The target is a bacterial toxin: MKFEYDQAKSEANVVKHGISLEEAKVLWSMPESVEIKARSIGEERLMIINRLEGKFYSCVFTRRGEAVRLISFRRSRKYEEELFYGKIRKSQIH

The starting nanobody, numbered sequentially along its chain: QVQLVESGGGLVQVGGSLRLSCVVSGSISSIFIMGWYRQAPGKRREMVADIFYNGNTFYAGSVKGRFTISRDNAKKTSYLQMNNVKPEDTGVYYCRLLTLSSYWGQGTQVTVSS

Modelled complex:
Amino acid sequence: MKFEYDQAKSEANVVKHGISLEEAKVLWSMPESVEIKARSIGEERLMIINRLEGKFYSCVFTRRGEAVRLISFRRSRKYEEELFYGKIRKSQIH
Amino acid sequence: QVQLVESGGGLVQVGGSLRLSCVVSGSISSIFIMGWYRQAPGKRREMVADIFYNGNTFYAGSVKGRFTISRDNAKKTSYLQMNNVKPEDTGVYYCRLLTLSSYWGQGTQVTVSS
Repeated sequence: MKFEYDQAKSEANVVKHGISLEEAKVLWSMPESVEIKARSIGEERLMIINRLEGKFYSCVFTRRGEAVRLISFRRSRKYEEELFYGKIRKSQIH
Repeated sequence: QVQLVESGGGLVQVGGSLRLSCVVSGSISSIFIMGWYRQAPGKRREMVADIFYNGNTFYAGSVKGRFTISRDNAKKTSYLQMNNVKPEDTGVYYCRLLTLSSYWGQGTQVTVSS
């Protein structure tokens, strides 16, 4: 698996959210994460959600074979945090 | 203040082996990814290997099967074992960390000779 992103979009992400798309890779470093379908037109987009140092972050991405294309990276919205807790709670029961 | 210190660079013969180390010191948050990048003169800096906190590793195609990245979280150290080196492996090797920020070392030279 490898990561890719548009450099201009990464710079725009810094302007909008204060972090670059390069840093979004950290969401894949945690033992557990939540992936959901994200709203999209055309190519299917996914969202990964994880907790990093007590705060929740979300990254929108697409998959193309062995590549993960990063699209946006930001603090999670409330419902995204709730989805994480719901899925992790179910996972820990088993 | 965070410092990244690379060591282990130098001259190595074609087909030989070399082990690079990167030690992280100072007050730093969680180190989610430790990695190695390299740059040959006149070329762009390229990813060589990354190792994630969860243990997953990723390699550039040109080094896959020859190089191995590892990390010791207790020592805040990453290692790059370079085996069966080739002339195209010559360059300056940079340690890189990802927290929610990027940190770079100053680099260590690796030169592959006949």

All structures and binding effects here are computed estimates, and none has been tested experimentally.

## Candidate 1

For binding to the target, F52G+L100N is predicted to be very harmful. In the starting design, our first reference, F52 in CDR2 rests against the toxin's F3, W28 and S29, and L100 in CDR3 meets its Y57. Both swaps remove hydrophobic surface, which may be why the model finds no reliable binding mode.

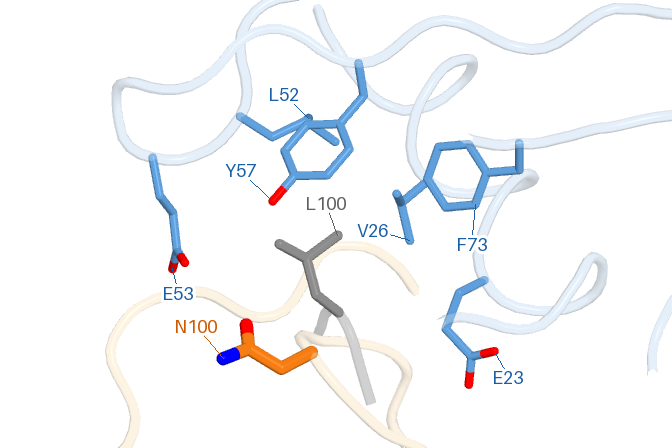
L100N near toxin L52, Y57 and F73, overlaid on the earlier pose, with the old side chain gray, the new one orange and toxin residues blue. These views use one predicted model apiece and draw its polar contacts as dashes; some don't hold up in repeat predictions, and the text doesn't count them.

## Candidate 2

Per the model, binding after S30K+F32N+F52Y+R96M drops far below the reference. Originally, S30 hydrogen-bonds to toxin E53, F32 lies against toxin V26, M30 and L52, and R96 forms a salt bridge with toxin E22. With all these disturbed, F52 altered and no dependable pose, the cause can't be singled out.

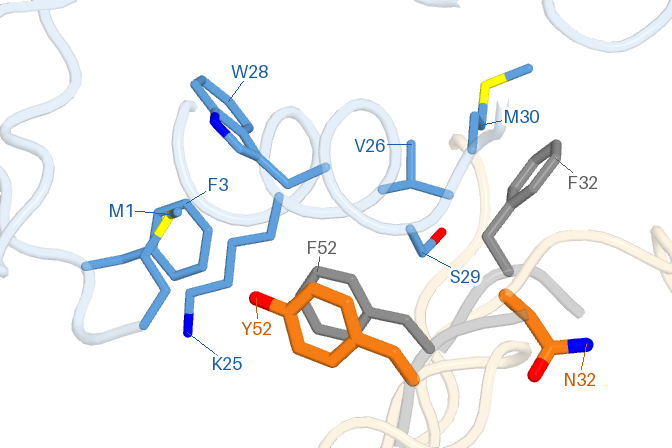
F52Y and F32N beside toxin F3, V26, W28 and M30.

## Candidate 3

F52W+Y53G+N54Y+T99L comes next, and predicted affinity falls steeply. The reference's N54 hydrogen-bonds to the toxin backbone at W28 and S29, whereas Y53 and T99 only graze the surface. Larger rings at 52 and 54 might crowd this patch, but the pose is too uncertain to tell.

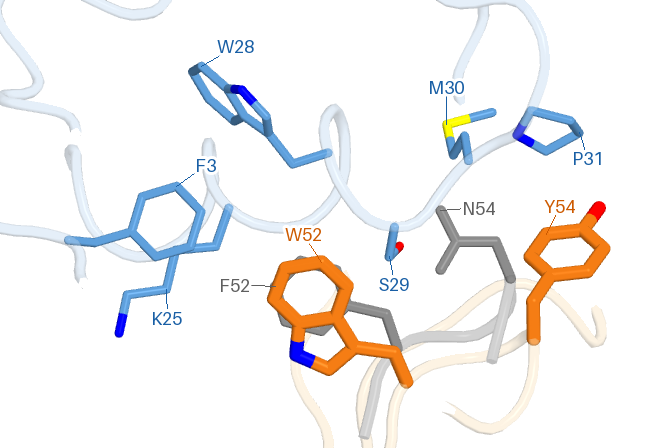
F52W and N54Y near toxin F3, W28 and S29.

## Candidate 4

For binding, F58Y+L100A+S101G is expected to be very damaging, and it yields no trustworthy complex. F58 had leaned on toxin M1, and S101 had skimmed toxin E23. This is another failure involving L100, suggesting that its reach to toxin Y57 matters, though neither case isolates it.

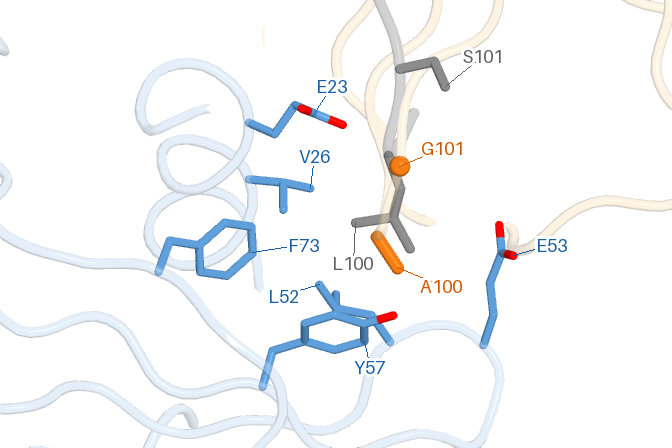
L100A and S101G with toxin E23, L52 and Y57.

## Candidate 5

Modeled binding after F52L+Y53H+S101Q moves sharply downward, with no convincing pose. Leucine keeps position 52 hydrophobic but gives up the ring beside toxin F3 and W28. The other swaps alter marginal contacts, and any of the three could contribute.

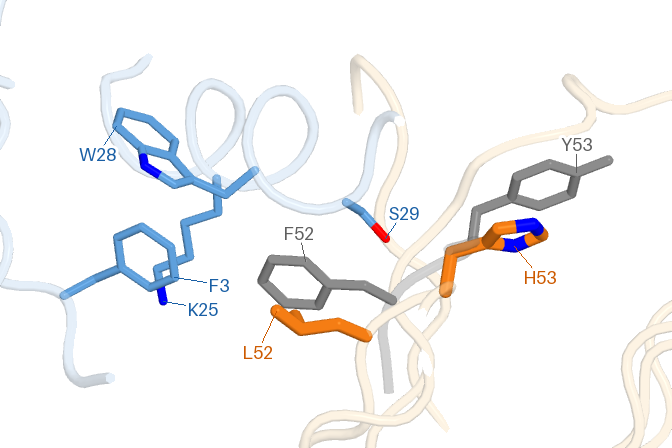
F52L and Y53H near toxin F3, W28 and S29.

## Candidate 6

With R96Y+S101T, predicted affinity plunges and the binder's placement becomes unreliable. S101 hardly engages the toxin, so the likelier cause is losing R96's salt bridge to toxin E22, even though tyrosine removes a like charge near toxin K25. The starting design remains the reference.

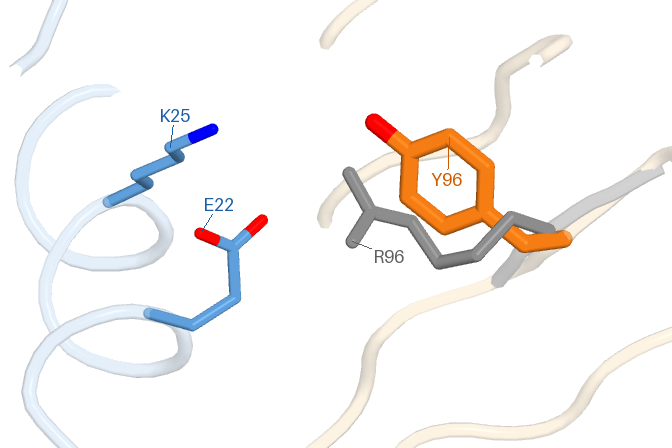
R96Y overlaid on the earlier pose, beside toxin E22 and K25.

## Candidate 7

For binding to the target, I31H+F58D is predicted to be beneficial. I31 had no stable contact, but H31 nestles against toxin M30 and P31 and makes a backbone hydrogen bond to toxin S29. D58 trades phenylalanine's contact with toxin M1 for a salt bridge to toxin K2.

The binder's Y53 and Y59 also gain backbone hydrogen bonds, to toxin S29 and K2 respectively, and L100 reaches toxin L52. These gains apparently outweigh S30 letting go of toxin E53. Both swaps carry forward as the new reference.

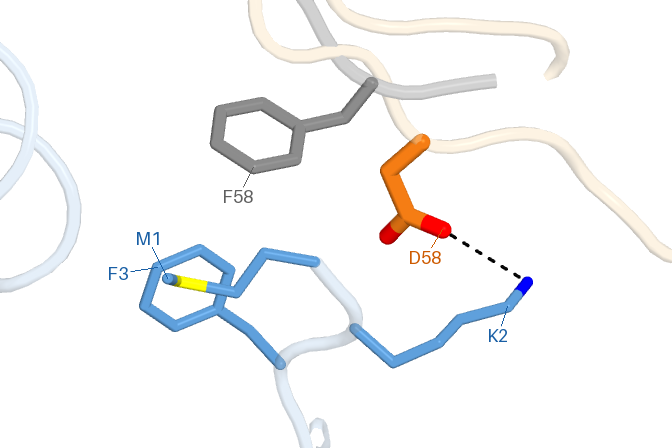
F58D beside toxin M1, K2 and F3.

## Candidate 8

Per the model, H31Y+D58W moves binding downward, so neither swap is kept. Y31 preserves the histidine's contacts. W58 covers toxin M1 and K2 but cannot form the salt bridge, and Y59's backbone bond disappears. That points tentatively to position 58, and new hydrogen bonds to toxin E53 and E23 don't compensate.

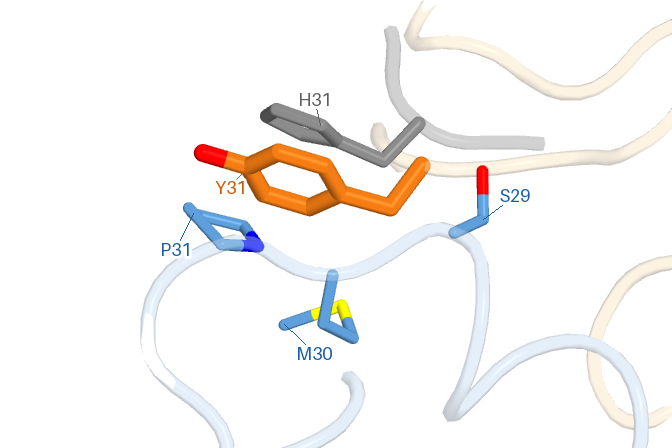
H31Y beside toxin S29, M30 and P31.

## Candidate 9

Under I33L+D58N+Y59A, predicted affinity falls far below the reference. I33 sat against toxin K25, V26 and S29, while L33 only brushes K25 and S29. Neutral N58 loses the salt bridge, and A59 loses the backbone bond to toxin K2. Loosening two patches together probably explains the drop, despite a new T99 hydrogen bond to toxin E53.

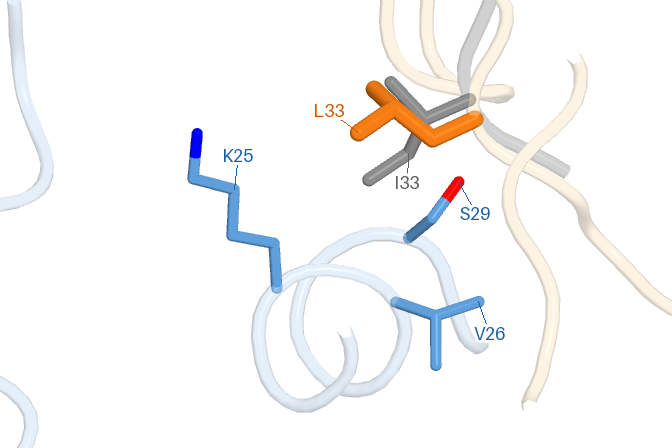
I33L near toxin K25, V26 and S29.

## Candidate 10

For binding, T99E+S101D is predicted to be very harmful, leaving no credible pose. The original residues sit lightly by toxin E23, with T99 also near toxin V26 and E53. Adding carboxylates next to those glutamates plausibly causes repulsion.

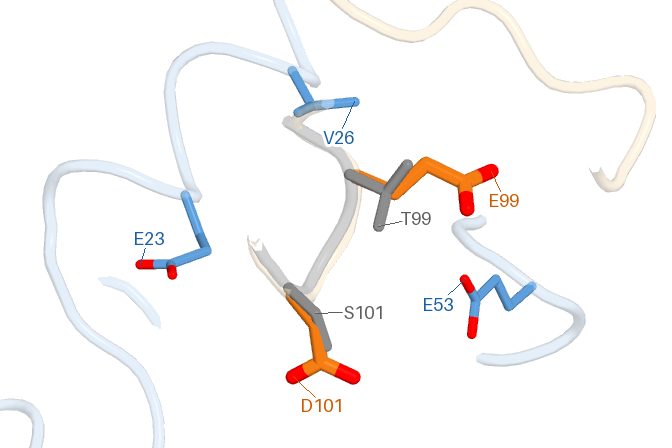
T99E and S101D near toxin E23, V26 and E53.

## Candidate 11

Computed binding after F52L+T57Y+T99M+S102P heads steeply downward, again without a reliable complex. F52 had contacted toxin F3, K25, W28 and S29, while the other positions were peripheral. Proline could distort CDR3, but the contacts don't identify a culprit.

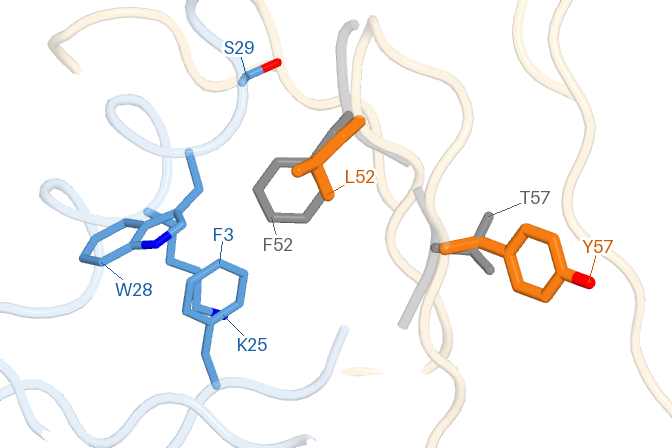
F52L and T57Y with toxin F3, K25, W28 and S29.

## Candidate 12

With D58L+S102R, predicted affinity holds about steady. L58 gives up the salt bridge to toxin K2 and leans on toxin F3, while Y59's backbone bond goes. R102 turns a faint contact into a salt bridge with toxin E23 and a hydrogen bond to toxin S20. Gains and losses may cancel, and candidate 7 stays the reference.

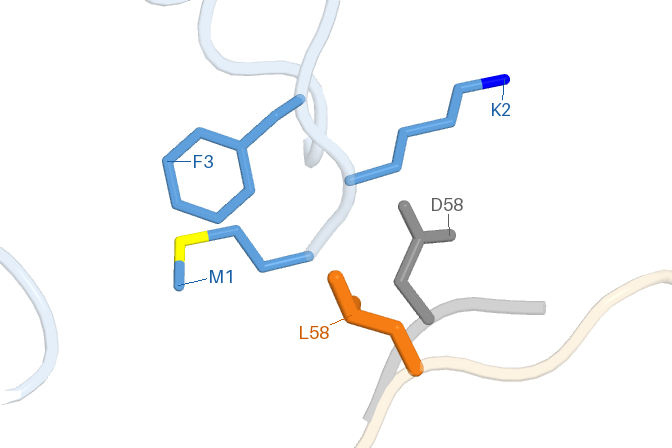
D58L beside toxin M1, K2 and F3.

## Candidate 13

For binding to the target, S29D+I33V+T99Y is expected to help. Where threonine made only glancing contact, Y99 spreads across toxin V26, L52 and E53 and hydrogen-bonds to the backbone of E53. The smaller V33 loosens its grip, and D29 just brushes toxin M30. The new ring looks like the main gain, though it isn't tested alone. All three swaps enter the reference.

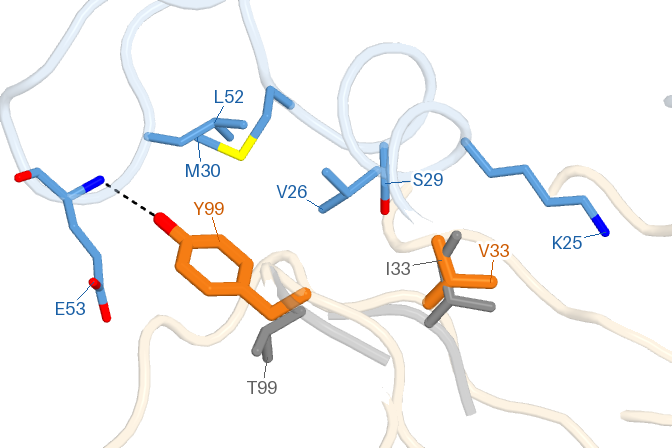
T99Y and I33V with toxin K25, V26, L52 and E53.

## Candidate 14

Per the model, H31Y+Y99F+S101R+S102I leaves binding about level, and the reference stands. Y31 again matches histidine's contacts. F99 loses the hydrogen bond but keeps the packing and adds toxin M30, suggesting the ring matters more than the hydroxyl. R101 and I102 only skim the toxin around E23.

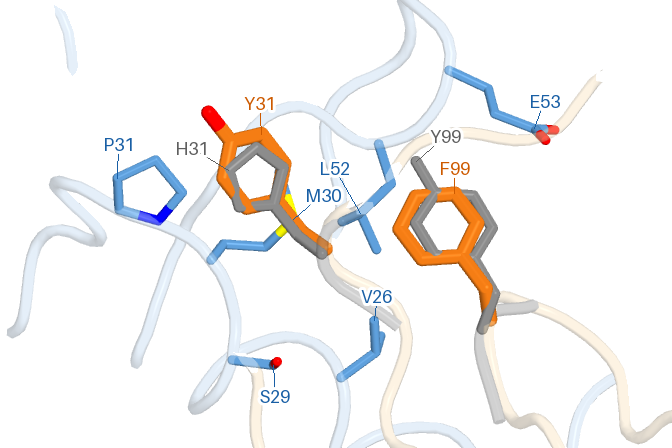
Y99F and H31Y with toxin V26, M30, P31, L52 and E53.

## Candidate 15

After D29S+F32A+N54G+Y99F, predicted affinity is essentially unchanged, so candidate 13 remains the reference. F32 and N54, well engaged at the start, are by now only lightly involved, which may explain why trimming them is tolerated. Reverting D29 loses just a faint contact, and F99 again covers the patch around toxin V26 and L52.

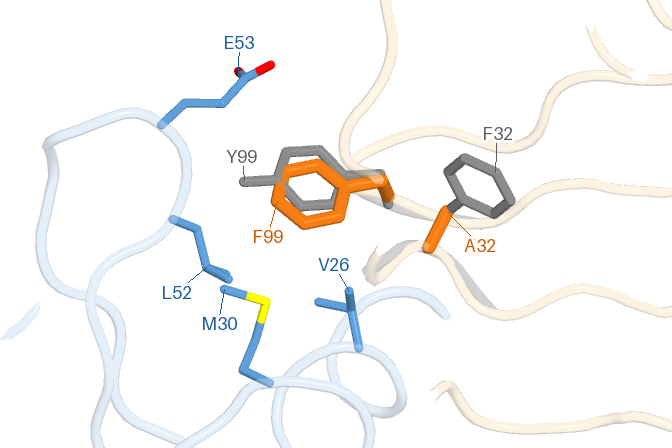
Y99F and F32A near toxin V26, M30, L52 and E53.

## Candidate 16

For binding, F32A+F52L+N56S+S101R is predicted to be beneficial, and all four swaps are kept. S56 adds a hydrogen bond to the backbone of toxin M1, and R101 forms a salt bridge with toxin E53, which it didn't in candidate 14. A32 stays marginal, while D29 and V33 settle against toxin M30 and V26 respectively.

The binder's L52 retains toxin W28 and S29 but releases F3 and K25, and Y59's backbone bond is lost. The new polar contacts plausibly outweigh this. F52L also appeared in two badly ranked candidates, so its effect seems to depend on the accompanying swaps.

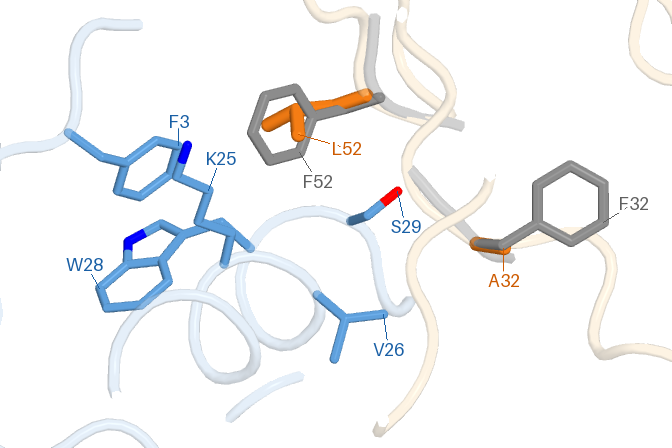
F52L and F32A beside toxin F3, V26, W28 and S29.

## What the predictions favor

Candidate 16 is the best design overall, with a confidently modeled interface and predicted binding far above the start: QVQLVESGGGLVQVGGSLRLSCVVSGSIDSHAVMGWYRQAPGKRREMVADILYNGSTDYAGSVKGRFTISRDNAKKTSYLQMNNVKPEDTGVYYCRLLYLRSYWGQGTQVTVSS

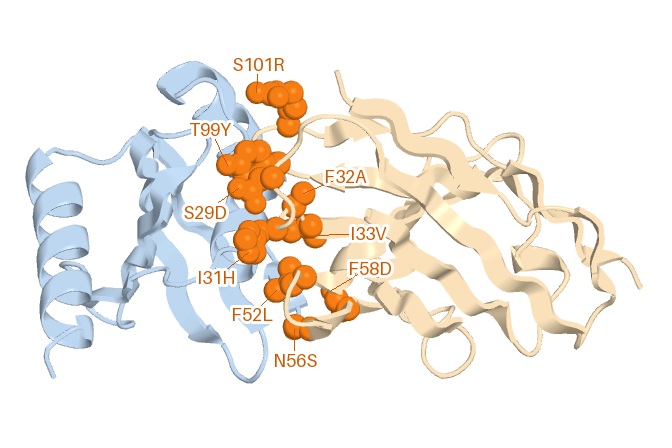
The final complex, with the toxin pale blue, the binder pale orange and side chains that differ from the start as orange spheres.

The predictions favor hydrophobic coverage of the toxin's E22–S29 helix and nearby L52 and Y57. On the binder, that means an aromatic ring at 99, leucines at 98 and 100, valine or isoleucine at 33, and phenylalanine or, in the final context, leucine at 52. Histidine or tyrosine at 31 covers toxin M30 and P31.

Polar partners complete the interface. The binder's R96 pairs with toxin E22, D50 with toxin K25 and R101 with toxin E53. Binder S56, T57 and D58 hold the toxin's N-terminus, although D58 ends up packing against M1 and K2 without its earlier salt bridge.

Avoid acidic residues at 99 and 101, replacing R96, shrinking L100 or making it polar, and loosening the contacts at 33 and 58–59 together. Since every candidate combines swaps, each of these preferences is an inference.